Engineer: The target is a probable Brix domain-containing ribosomal biogenesis protein from the TACK group, with this sequence: MPLFITTSRRPTRRVRSFCKELSKVFPRAAYVNRGKMNLEEVLLEASARKAGYALIVNVRKGNPGRIDLYDVSLKKLKTSFVCLGVKLAREMGVTPSPLRNAAVMVEGEGKLEVLGRVLAEALDLPILKLEEQSYPNVYHSAVLLSPRRGYLGALNFLDLVSRKPVGPLIRVKCLLPVEDLDA

The starting minibinder is: MSERVKYLIEEMREILEEGGGSAEGRKEVYFIVKDHKFLFSSPEVRKELSPEILKILEEVESQ

Co-folded model of the target and the binder:
Amino acid sequence: MPLFITTSRRPTRRVRSFCKELSKVFPRAAYVNRGKMNLEEVLLEASARKAGYALIVNVRKGNPGRIDLYDVSLKKLKTSFVCLGVKLAREMGVTPSPLRNAAVMVEGEGKLEVLGRVLAEALDLPILKLEEQSYPNVYHSAVLLSPRRGYLGALNFLDLVSRKPVGPLIRVKCLLPVEDLDA
Amino acid sequence: MSERVKYLIEEMREILEEGGGSAEGRKEVYFIVKDHKFLFSSPEVRKELSPEILKILEEVESQ
């Protein structure tokens, strides 16, 4: 299991639903209730389940807010980003479905590409730059990162054959810097 | 002061406000501070903490 998914200590129903949808989209991920675990205990539990990475979704005003991604073995924060908003798959009339033969695909450069590279590492997926879509028709799913005016970008989970979403939409406001003291 | 630290300070203030001074809200902030202790060590950052959050930081540091 490469990805362990959990929440802050007091998640809302909406945050739990978001994490459950992510766990269905990521084929080798598990959602685990946070309970009373502190961060060190979360990382120990993730390690016990042989996860390489832990994704922790915090709450802001009832919604997913800050999302932290840790390397479990190093106990180091790899990235932290802020959701501007999410749209659950069920709110789009979509049943969450596992990614199949997938890649992380990034439109543009800069911080969105940095986020894409960390996600690709955590999900154990190849990463592609989408300027020309010069890949053969090898991939059937995508974790697509697209720049947006007014905020950093959108993160979509797509079936590339139907061109329809297979998971929640995440509007990423910004990356929060990861500092050496935190690593 | 980094944008991450600024964001965490605001997040903690909101938790305390929404909790209305409840023990549950205070406990949630306690664990945020404990999990990110090194981010709040500097005098510059400590000056931006509300008295309640500073007290929580001092409790975390005493352990």

How does it sit?

Analyst: Every structure and every effect on binding here is a computer prediction, with nothing measured. The binder's first helix lies across target strands, with Y7, L8 and E11 at target R66 and E14 at target R60. Its second helix brings E28, F31 and D35 against target R9, R10, N38 and L39.

Engineer: What does the swap Y7N do in the first helix?

Analyst: Predicted affinity falls sharply. Y7 hydrogen-bonds to target R60 and packs against R60, R66, V82 and L176. With asparagine, the binder has no reliable placement, probably because a small amide cannot cover that surface.

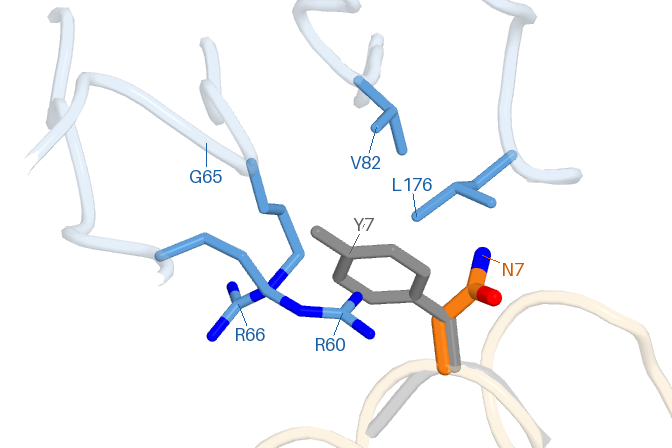
Y7N overlaid on the earlier pose near target R60, R66, V82 and L176, with the old side chain gray, the new orange and target residues blue. Throughout, dashed lines are the polar contacts of just the one model drawn; only those that persist from model to model count as bonds in the text.

Engineer: And K27Q/F31D, in the second helix?

Analyst: Predicted binding is about unchanged. Q27 removes a positive charge near target R9, and D31 forms a salt bridge with R9 but loses F31's packing on target N38. These may offset each other, and the starting design remains the incumbent.

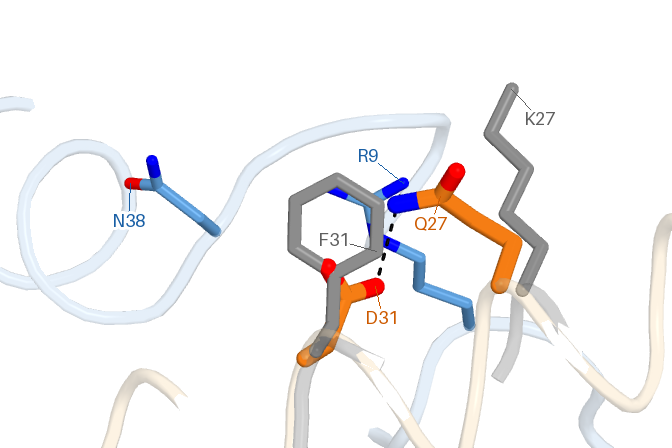
K27Q/F31D beside target R9 and N38.

Engineer: How does E28H fare?

Analyst: It is expected to hurt. E28 rests on target R10 and pairs with its charge, whereas histidine makes no lasting contact to replace that.

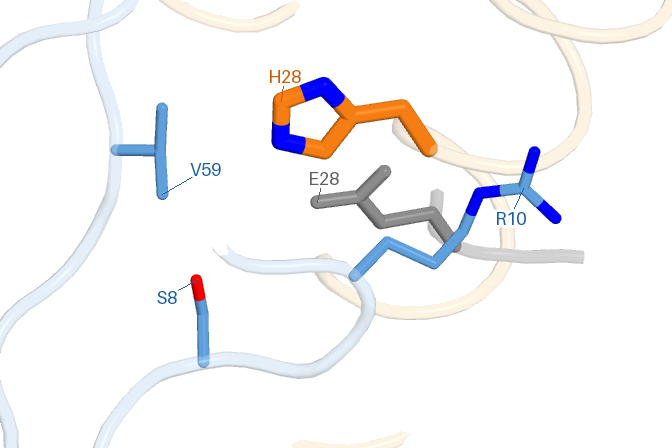
E28H near target S8, R10 and V59.

Engineer: What about E11R/E18S?

Analyst: The predicted effect is strongly negative. E11 forms a salt bridge with target R66, while E18 only grazes target K61, and the candidate has no dependable pose. Putting arginine beside arginine is the likelier cause, though the pair cannot establish that.

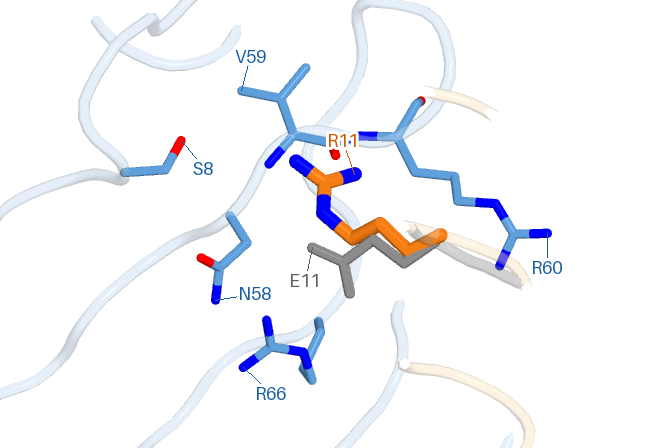
E11R overlaid on the earlier pose near target N58, R60 and R66.

Engineer: And S2H, near the N-terminus?

Analyst: This candidate is predicted to bind more weakly. Serine's hydrogen bond to target E179 gives way to histidine packing on target P177 and L181. Binder R4, E14 and F31 each lose some packing, suggesting a wider shift.

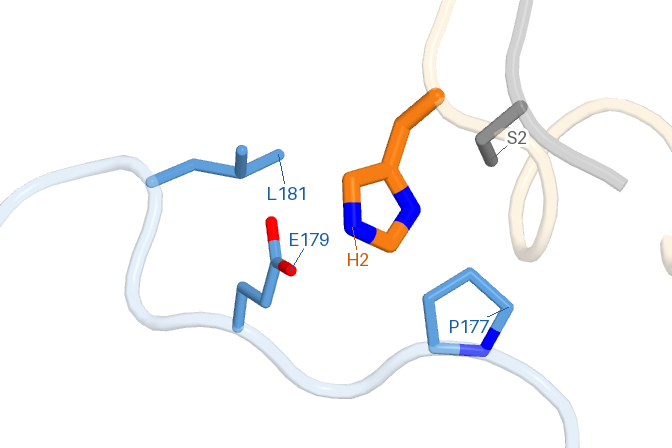
S2H beside target P177, E179 and L181.

Engineer: What happens with E10Y in the first helix?

Analyst: Predicted affinity falls. Where glutamate only brushes target R60, tyrosine hydrogen-bonds to it. However, binder Y7 loses its hold on R60 and E14 stops packing there, so the new bond seems to come at its neighbours' expense.

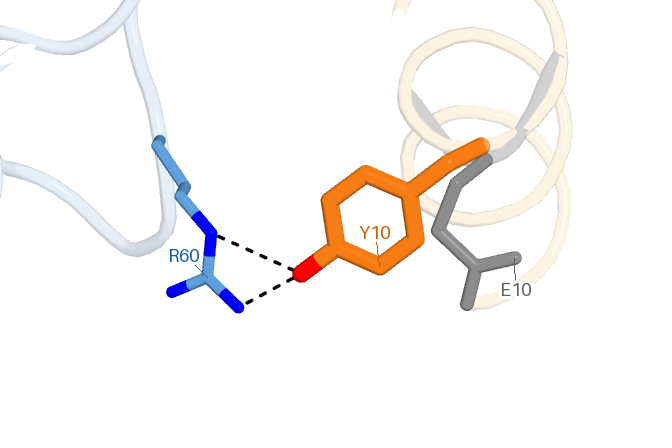
E10Y beside target R60.

Engineer: How about E28R/F31D?

Analyst: Predicted binding is stronger, making this the incumbent. D31 again pairs with target R9, while R28 gives up the salt bridge to target R10 and only skims R10 and V59. Binder K27 also lies near R10's like charge. The contacts don't explain the gain well, and neither swap can take sole credit.

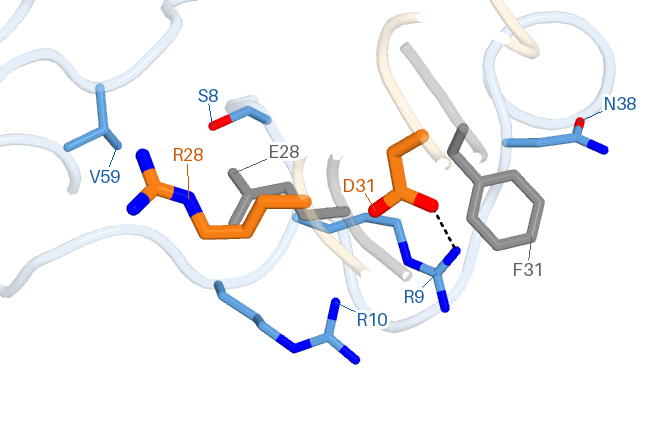
E28R/F31D among target R9, R10, N38 and V59.

Engineer: What does H36Q do in the second helix?

Analyst: The predicted effect is positive, so it carries forward. Histidine lightly touches target R66, D68 and Y70, and glutamine just D68 and Y70. Binder R4 gains a hydrogen bond to target S80 but nears R66's positive charge, while binder K27 shifts from target R10 toward R9. Any benefit may be indirect.

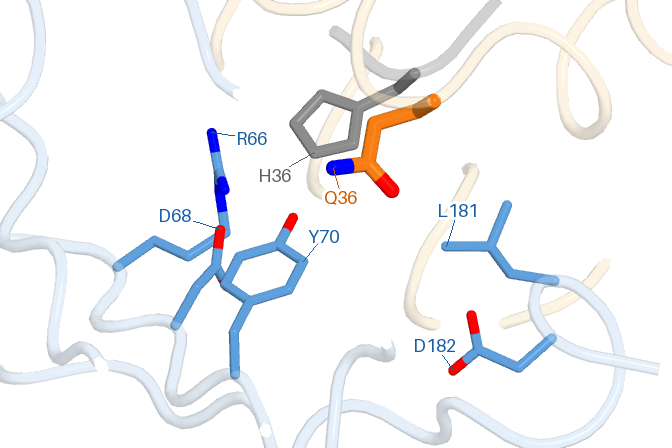
H36Q near target R66, D68 and Y70.

Engineer: And its neighbour, with D35Y?

Analyst: Predicted binding is far weaker. Tyrosine keeps aspartate's packing on target L39 and reaches E40, but binder D31 stops packing on target R9. A bulky, neutral ring probably suits this arginine-rich area less than a small acid.

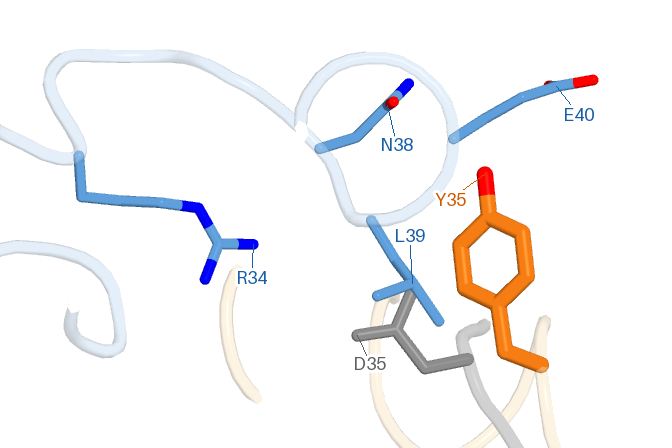
D35Y beside target R34, N38, L39 and E40.

Engineer: What about R4Y, early in the first helix?

Analyst: Predicted affinity rises, and this becomes the incumbent. Arginine hydrogen-bonds to target S80 and packs on L176 and P177, but sits near positive R66. Tyrosine hydrogen-bonds to target R66 and D68 and packs against D68, L77, S80 and L176. It plausibly relieves repulsion while fitting a partly polar, partly greasy patch. Binder D31 and D35 also gain salt bridges to target R10 and R34, respectively.

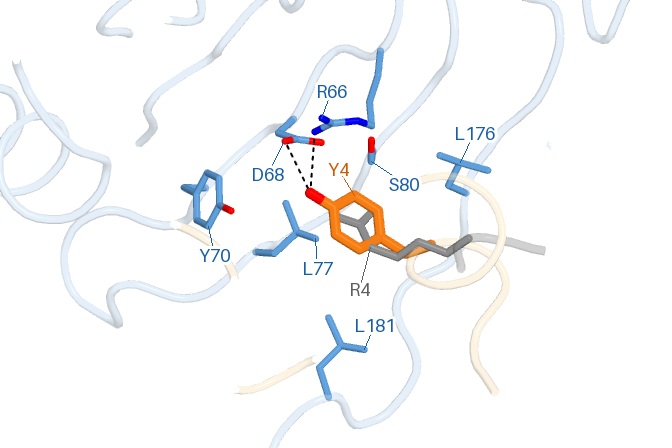
R4Y among target R66, D68, L77, S80 and L176.

Engineer: How does D35N compare?

Analyst: It is predicted to bind more weakly. In the incumbent, D35 forms salt bridges with target R9 and R34 and hydrogen-bonds to the backbone of L39. The similarly sized asparagine keeps only the packing on L39, suggesting that charge matters here.

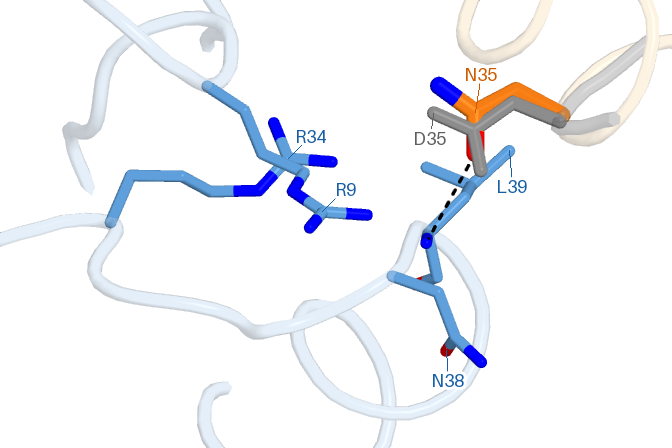
D35N near target R9, R34 and L39.

Engineer: And D31Q/Q36K?

Analyst: The pair is expected to hurt. Q31 still packs on target R9, but has a hydrogen bond there in place of salt bridges to R9 and R10. K36 keeps Q36's hydrogen bond to target Y70 and pairs with D68, though close to positive R66. This candidate alone cannot apportion the loss.

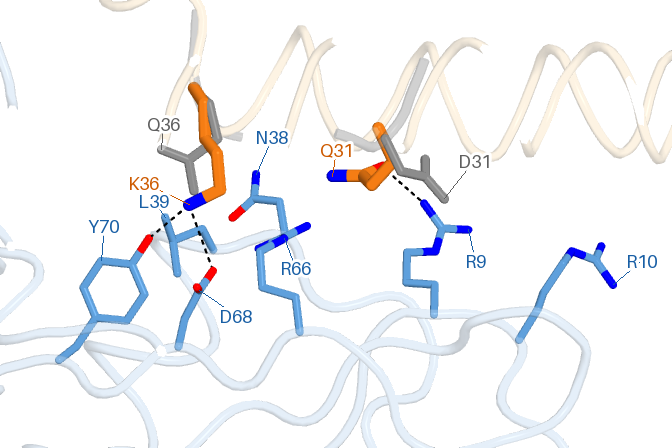
D31Q/Q36K with target R9, R10, R66, D68 and Y70.

Engineer: What does L8E do in the first helix?

Analyst: Predicted affinity drops steeply. Leucine packs against target R66, and with glutamate no convincing pose emerges. An acid might seem a natural partner for arginine, but this position apparently needs nonpolar contact.

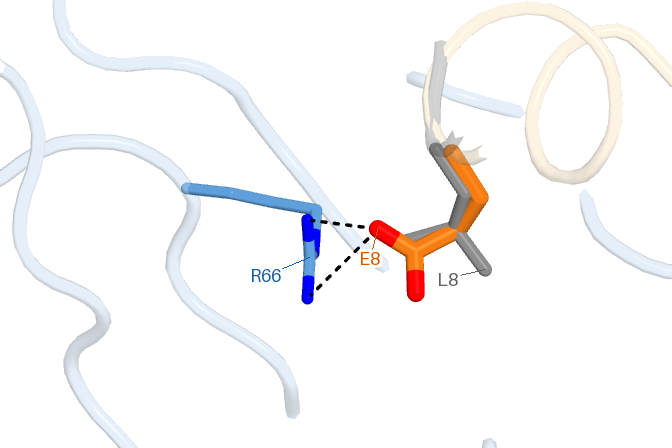
L8E beside target R66.

Engineer: And E11Q, a turn along?

Analyst: Predicted binding is much weaker. Glutamine keeps glutamate's shape but cannot form its salt bridge with target R66, and the binder's placement becomes uncertain. Together with E11R/E18S, this points to a need for negative charge here.

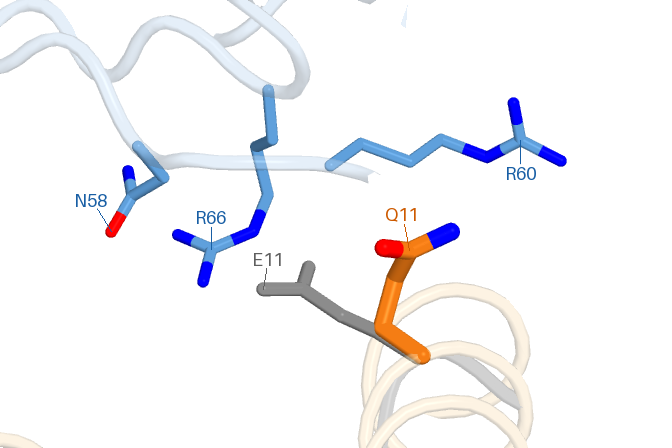
E11Q overlaid on the earlier pose near target N58, R60 and R66.

Engineer: How about E24N in the second helix?

Analyst: Predicted affinity holds roughly level, so the incumbent stays. Either side chain only grazes target R10, which suggests this edge position contributes little.

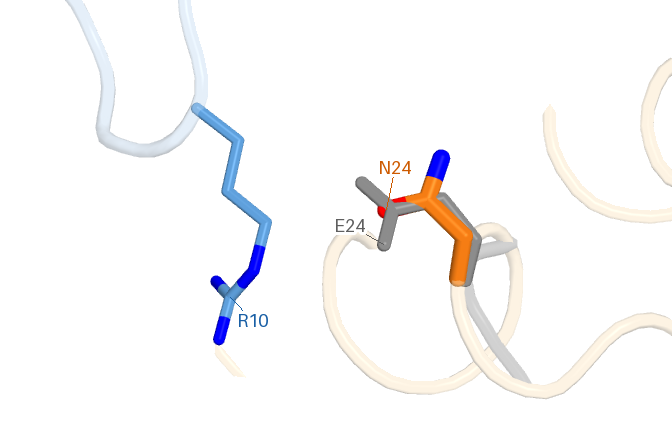
E24N near target R10.

Engineer: What about E14N in the first helix?

Analyst: The predicted effect is heavily negative. E14 forms salt bridges with target R60 and K61, and asparagine leaves no trustworthy pose. Being shorter and neutral, it probably lacks both the reach and the attraction.

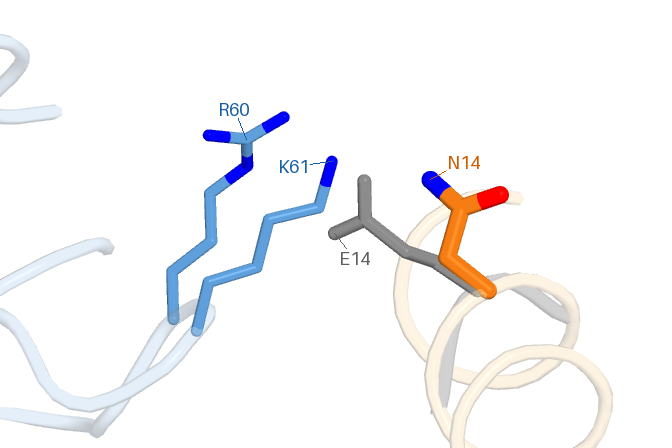
E14N overlaid on the earlier pose near target R60 and K61.

Engineer: And D31Q by itself?

Analyst: It is expected to hurt greatly. Glutamine again trades the salt bridges to target R9 and R10 for a hydrogen bond to R9, and binder K27 loses its packing on R10. This supports keeping the acid. Since D31Q/Q36K fares less badly, K36 may partly compensate in that pair.

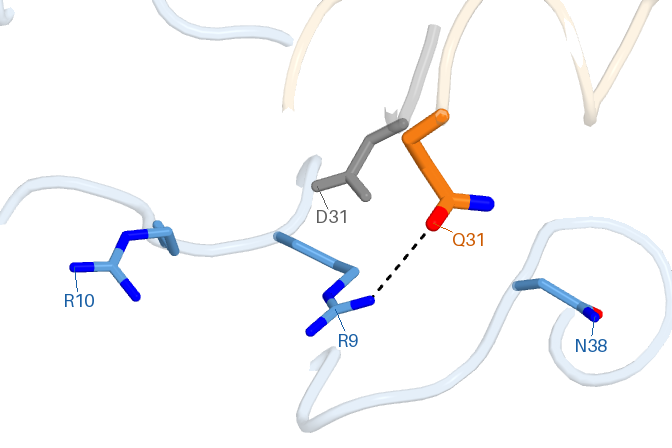
D31Q beside target R9, R10 and N38.

Engineer: What does K34Q do in the second helix?

Analyst: This candidate is predicted to bind more tightly and becomes the incumbent. Lysine has no stable target contact, whereas glutamine hydrogen-bonds to target R9. Binder D31 also gains a hydrogen bond with R9 involving the backbone. A neutral amide likely suits this positive patch better than another positive charge.

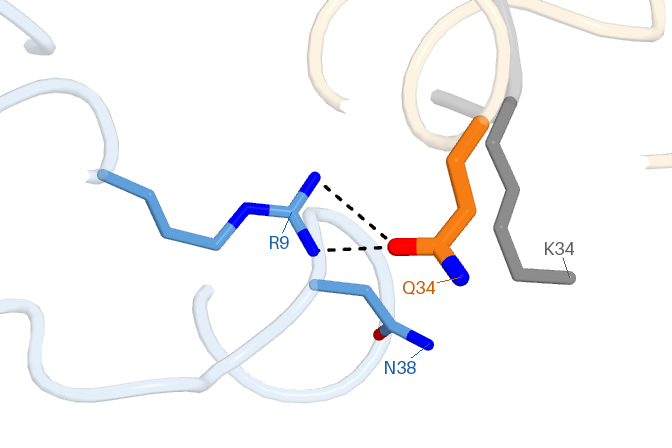
K34Q near target R9 and N38.

Engineer: Which design comes out best overall?

Analyst: The one carrying R4Y/E28R/F31D/K34Q/H36Q. Its predicted binding is far stronger than the starting design's, and its interface is modelled with confidence. Its sequence is: MSEYVKYLIEEMREILEEGGGSAEGRKRVYDIVQDQKFLFSSPEVRKELSPEILKILEEVESQ

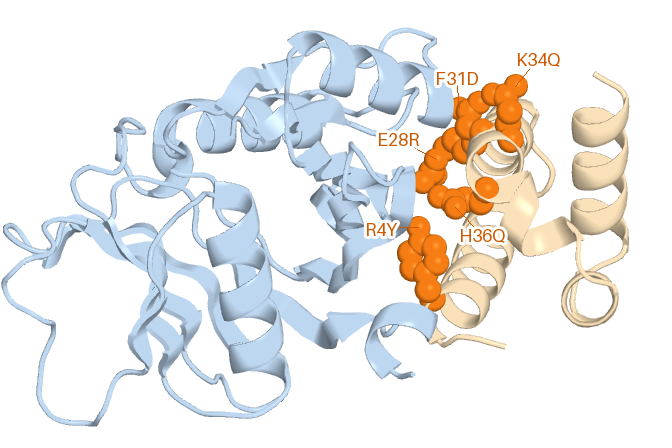
The final complex, with the target pale blue, the binder pale orange and side chains differing from the start as orange spheres.

Engineer: So what does this target want from a binder?

Analyst: The predictions favor acids placed against its basic residues: binder E11 at target R66, E14 at R60 and K61, D31 at R9 and R10, and D35 at R9 and R34. Neutral amides at any of these positions weaken predicted binding.

They also favor packing from the first helix, with tyrosines at binder positions 4 and 7 around target L176 and R66, and leucine at 8 against R66. Glutamines suit 34 and 36, hydrogen-bonding to target R9 and Y70. Binder R28 ends up bonding to the backbone of target V59, though its own contribution is unresolved, and position 24 looks tolerant.

They argue against positive side chains at 4 and 34, an acid at 8, a small amide at 7, histidine at 2 or 28, and tyrosine at 10 or 35. A new contact is a poor bargain when it unsettles those already in place.